How does a small helical protein grip a surface that is greasy in one place and charged in the next? This site, on a peptidylprolyl isomerase from Pentapetalae, sets a helix rich in hydrophobic side chains beside strands bearing arginine, lysine and glutamate. A binder has to cover the oily parts without burying charges that have no partner.

The target sequence, possibly one domain of a larger protein, is: MFPVVQFLIQGFSFWLVIQVSRTLKLPSGVRIQEIIEGEGREAHEGDLVELNYVCRRANGYFVHSTVDQFSGESSPVKLFLDDNDVIEGLKEVLLGMKAGGKRRALIPPSVGYINETLKPIPDEFGPRRSLLSHVNEPLVFEVQLLKVL

The starting design, an 85-residue minibinder, is: EEKSEEDKELDKMMVAYLIRLKPKELFKDMPQFSSFSDEEILSIIEEIYSKEEKKRKGESDEEFAKKVFLLSFDRLAELAKERNQ

All structures and outcomes here are computed predictions, not laboratory measurements.

At the start, binder helix 1 lies across the target's strands and loops, while helix 3 meets target Leu8 and Phe12. Each step makes one or more swaps in the working design, the best binder so far, and is judged against it.

Q: What does Lys12Trp do in helix 1?

A: The modelled interaction gets weaker. Binder Lys12 has no consistent partner on the target, and the tryptophan variant cannot be placed reliably, so contacts do not explain the loss.

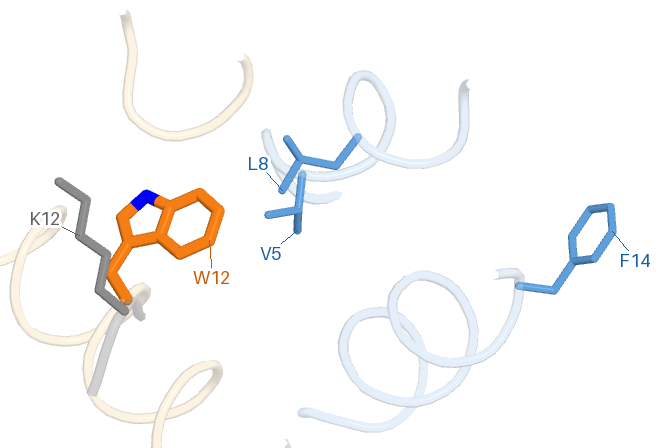
Lys12Trp near target Val5, Leu8 and Phe14, with the old side chain in gray, the new one in orange and target residues in blue. Here and below, any dashes link polar atoms that lie close in one sampled model; the text counts only contacts that most of the models share.

Q: How does Arg20Asp fare, further along that helix?

A: It is disfavored by the calculation. Binder Arg20 rests against target Asn59 and hydrogen-bonds to its backbone, whereas the variant has no dependable binding geometry. Aspartate may be too short to reach this loop.

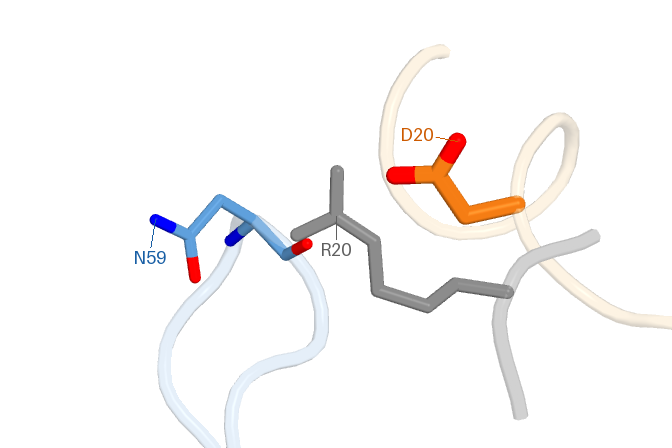
Arg20Asp beside target Asn59.

Q: What about Val15Asp, also in helix 1?

A: This swap underperforms in silico, so the starting design stays. Binder Val15 makes no lasting target contact, and the variant's placement is uncertain. One possibility is that a charge is costly so close to the target's hydrophobic helix.

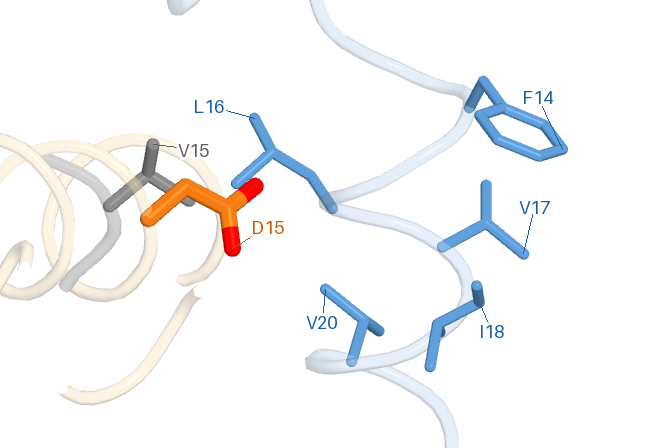
Val15Asp with target Phe14, Leu16, Val17, Ile18 and Val20.

Q: What happens with Leu42Tyr in helix 2?

A: The modelled interface improves greatly, and this becomes the working design. Binder Leu42 has no regular partner, but the tyrosine lies against target Arg56 and Gly60, plausibly because a longer side chain with a polar tip suits this polar patch.

The whole binder also shifts. Its Leu18 now meets target Trp15 and Leu16, and its Asp11 presses against target Lys25. It gives up the Arg20 hydrogen bond to target Asn59, the Leu21 contact with target Gly60 and the Glu25 salt bridge to target Arg104. The gain may owe much to this rearrangement.

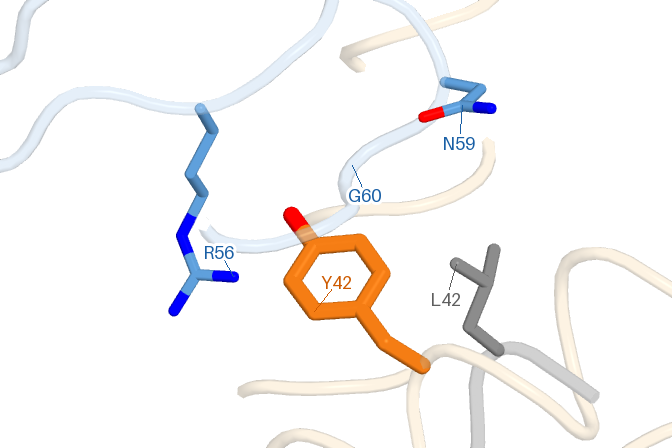
Leu42Tyr with target Arg56, Asn59 and Gly60, the old binder overlaid on the new pose.

Q: How does Leu10Gln/Lys22Ile/Lys66Tyr compare, spanning helices 1 and 3?

A: It is predicted to be severely damaging. In the working design, binder Leu10 nestles against target Gly29, Arg31 and Leu106, binder Lys22 against target Phe12 and Trp15, and binder Lys66 against target Ile9 and Ser13. The variant yields no trustworthy complex. Glutamine may be too polar for the leucine's niche, but no single swap can be blamed.

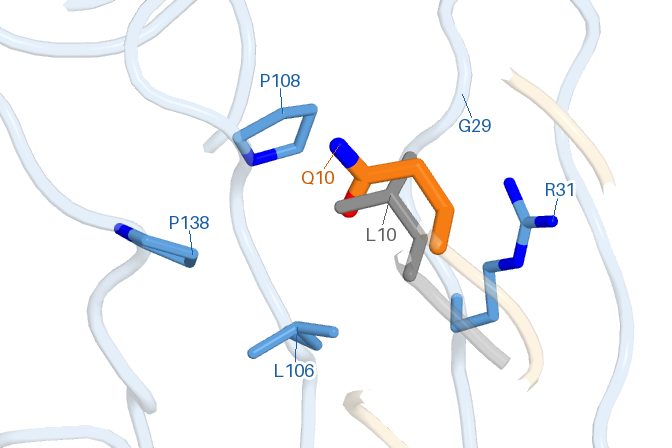
Leu10Gln among target Gly29, Arg31, Leu106, Pro108 and Pro138.

Q: And the aromatic set Leu10Trp/Lys22Tyr/Ala65Trp?

A: The calculation strongly disfavors it. Besides changing binder positions 10 and 22 again, it replaces Ala65, which sits against target Phe12 from helix 3. No clear binding arrangement emerges. Large rings may crowd places that are already filled, though their effects cannot be separated.

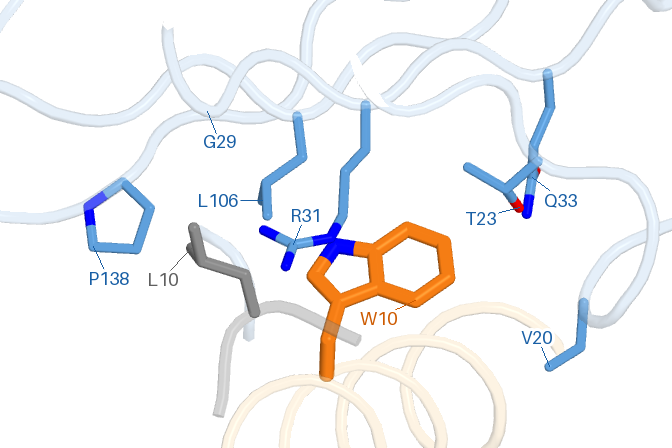
Leu10Trp with target residues including Thr23, Arg31, Leu106 and Pro138.

Q: What comes of Glu6Lys/Met14Leu/Arg20Met, all in helix 1?

A: The modelled interaction gets stronger, and all three swaps enter the working design. Binder Lys6 grazes target Ser110, where the glutamate had no stable contact. Binder Leu14 keeps the methionine's contact with target Leu106 but trades target Gln33 and Arg104 for Thr23 and Arg31. Binder Met20 still leans on target Asn59, suggesting that reach matters more than positive charge there.

Elsewhere, binder Met13 gains target Ala58, while binder Asp11 and Leu21 lose close packing with target Lys25 and Arg104, respectively. The credit belongs to the set as a whole.

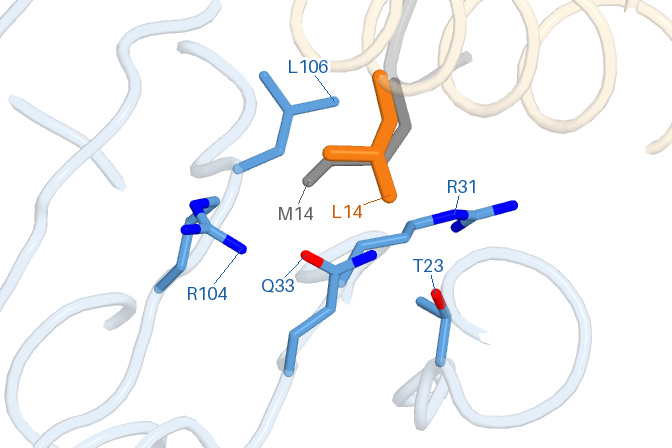
Met14Leu with target Thr23, Arg31, Gln33, Arg104 and Leu106.

Q: What is the effect of Leu70Gln in helix 3?

A: It is predicted to be tolerated, with no gain, and is not kept. Both side chains touch target Ile9, and glutamine exchanges contact with target Met1 for a hydrogen bond to target Gln6, apparently an even trade.

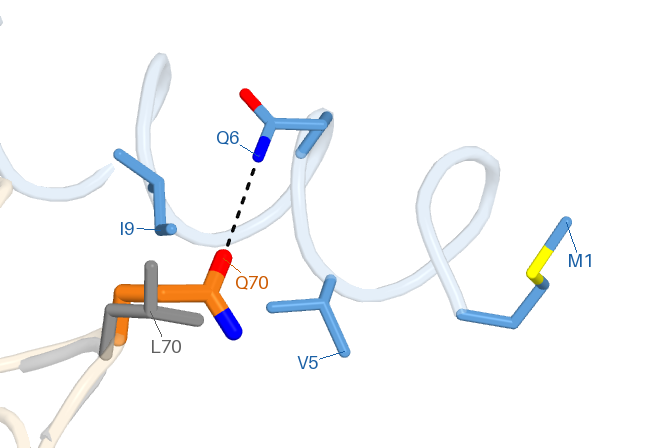
Leu70Gln with target Met1, Val5, Gln6 and Ile9.

Q: How does Lys22Ala fare in helix 1?

A: The modelled interface deteriorates sharply. Alanine still touches target Phe12 and Trp15, so the partners alone do not explain it. Lysine's long chain probably covers more of those rings, and its positive charge may attract their electron-rich faces.

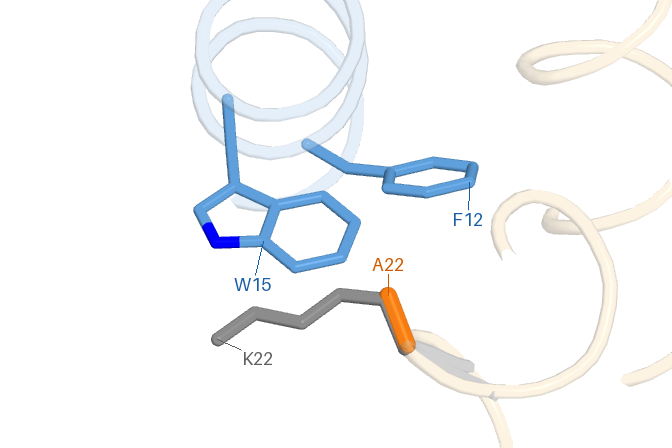
Lys22Ala beside target Phe12 and Trp15.

Q: What does Met13Lys do in the same helix?

A: The predicted interaction holds level, and methionine stays. Either residue lies against target Ala58 and Pro138, suggesting that lysine's hydrocarbon stem can stand in for methionine.

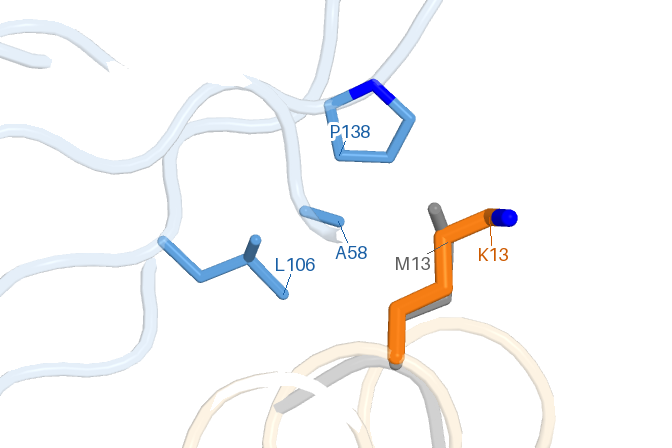
Met13Lys with target Ala58, Leu106 and Pro138.

Q: What about the combination Met13Lys/Lys22Ala/Lys66Glu?

A: It underperforms badly in silico. All three positions keep their partners, binder Glu66 adds a hydrogen bond to target Ser13, and binder Tyr42 now touches target Asn59 and bonds to its backbone. Extra hydrogen bonds are evidently no guarantee of a better prediction. Lys22Ala alone could account for the loss, leaving the effect of Lys66Glu unresolved.

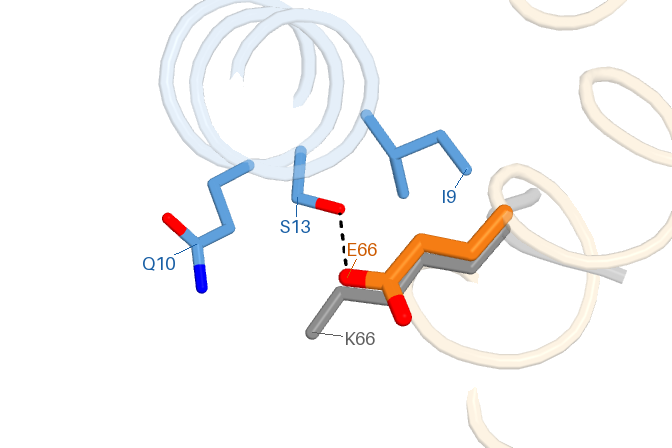
Lys66Glu with target Ile9, Gln10 and Ser13.

Q: How does Asp38Ser compare, in helix 2?

A: The calculation is essentially indifferent, and the swap is not adopted. Neither side chain holds a contact with the target, which fits the result.

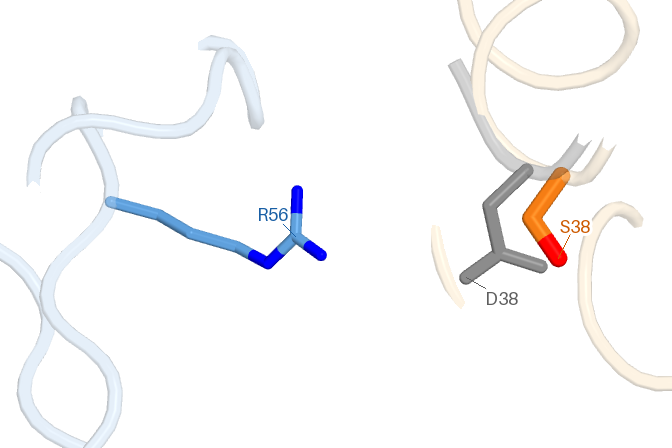
Asp38Ser with target Arg56.

Q: What happens with Tyr42Lys?

A: It performs about equally in silico, and tyrosine remains. Lysine leaves target Arg56 and Gly60 for target Tyr61. An aromatic ring therefore seems unnecessary here, and what both residues offer over the original leucine is length and a polar end.

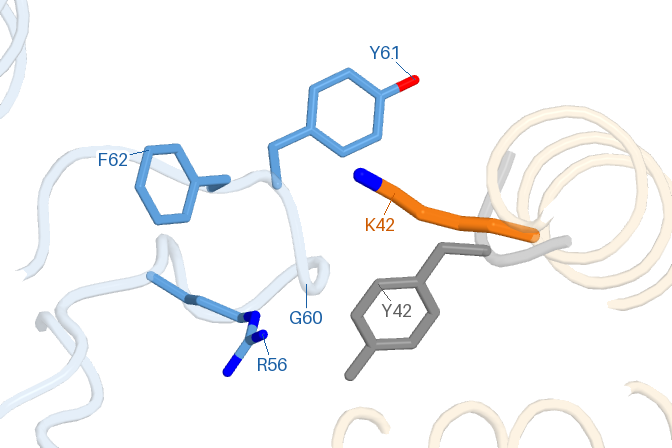
Tyr42Lys with target Arg56, Gly60, Tyr61 and Phe62.

Q: And Ser43Glu, next door?

A: The modelled interface is neither better nor worse, so serine stays. Its faint touch on target Tyr61 disappears with glutamate, while binder Tyr42 picks up target Asn59. Both changes appear minor.

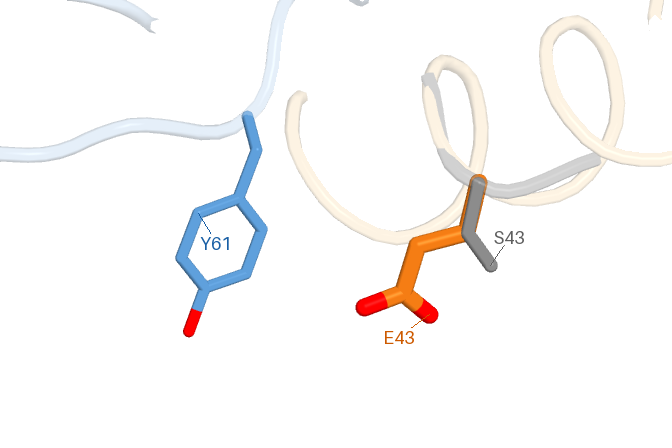
Ser43Glu near target Tyr61.

Q: What comes of Lys66Trp in helix 3?

A: The modelled interaction gets much weaker. Lysine spans target Ile9 and Ser13, while tryptophan retains only Ile9. A rigid, bulky ring probably follows this helical surface less well than a flexible chain.

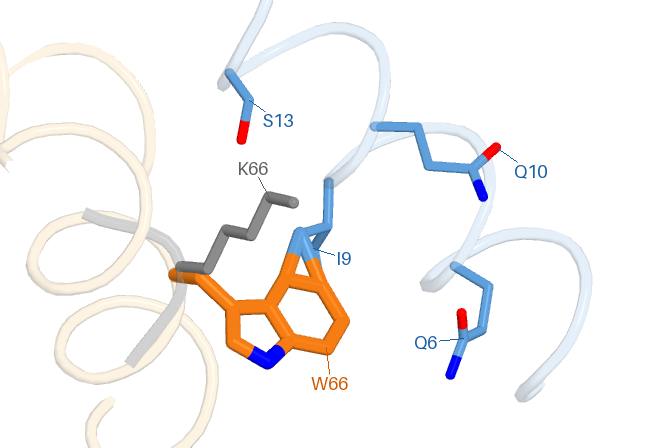
Lys66Trp with target Gln6, Ile9, Gln10 and Ser13.

Q: What does the charge reversal Lys22Glu do?

A: It is predicted to be damaging, though less so than alanine. Glutamate still lies against target Phe12 and Trp15. A reasonable inference is that its length preserves some packing, while its negative charge suits aromatic faces poorly.

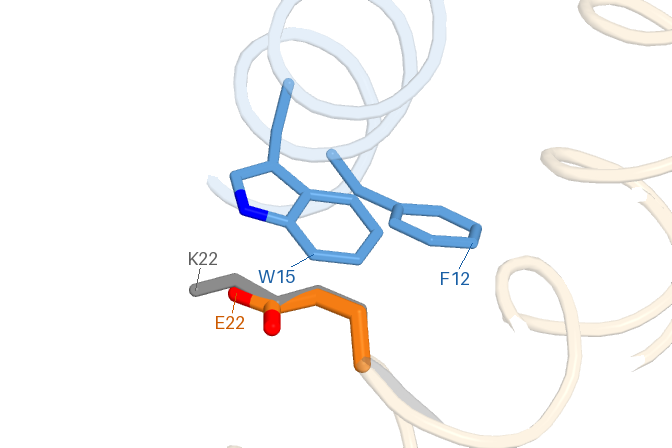
Lys22Glu beside target Phe12 and Trp15.

Q: How does Ile19Met/Leu21Met/Ile41Met fare, across helices 1 and 2?

A: The trio is disfavored by the calculation. Binder position 19 keeps target Leu16, position 21 moves from skimming target Arg104 and Glu142 to resting on target Arg56, and position 41 stays out of contact. Binder Tyr42 gains packing and a backbone hydrogen bond with target Asn59, but binder Lys3 comes close to target Lys25. That repulsion, or the cost of ordering flexible methionines, may contribute, but the cause is not isolated.

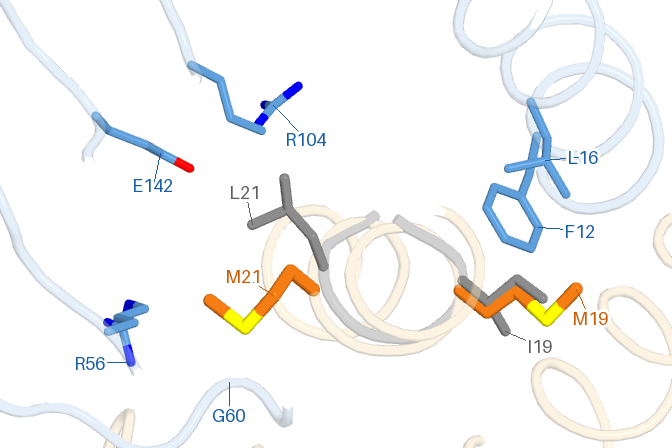
Ile19Met/Leu21Met with target Phe12, Leu16, Arg56, Gly60, Arg104 and Glu142.

The best design overall carries Glu6Lys/Met14Leu/Arg20Met/Leu42Tyr. It far outperforms the start in silico, and its interface is predicted with confidence.

Its sequence is: EEKSEKDKELDKMLVAYLIMLKPKELFKDMPQFSSFSDEEIYSIIEEIYSKEEKKRKGESDEEFAKKVFLLSFDRLAELAKERNQ

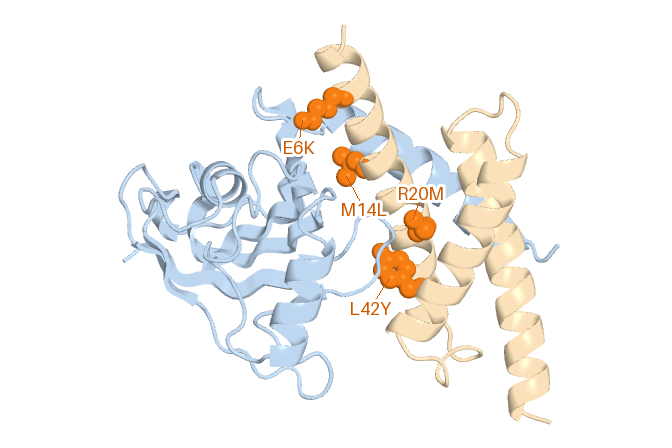
The final complex, with the target in pale blue, the binder in pale orange and side chains that differ from the start as orange spheres.

So what does this target want? Over its strands and loops, the predictions favor a helix that combines acidic and hydrophobic side chains. Binder Asp7 and Asp11 pair with target Arg31, and Asp11 also with target Lys25. Binder Leu10 and Leu14 cover target Leu106, while binder Tyr17 lies against target Arg56 and Arg104 and hydrogen-bonds to target Glu142. These roles are read from the modelled structure, since no step isolates them. Long side chains suit binder positions 13 and 20, and position 42 does best with reach and a polar tip, from tyrosine or lysine.

Along the target's hydrophobic helix, the predictions favor nonpolar cover from binder Leu18, Ile19, Phe69 and Phe73, together with lysines that act as packing residues: Lys22 on target Phe12 and Trp15, and Lys66 on target Ile9 and Ser13. Binder positions 38, 43 and 70 accept the polar swaps tried. The calculations advise against shortening binder Lys22 or reversing its charge, placing tryptophan at binder position 12 or 66, and placing aspartate at 15 or 20.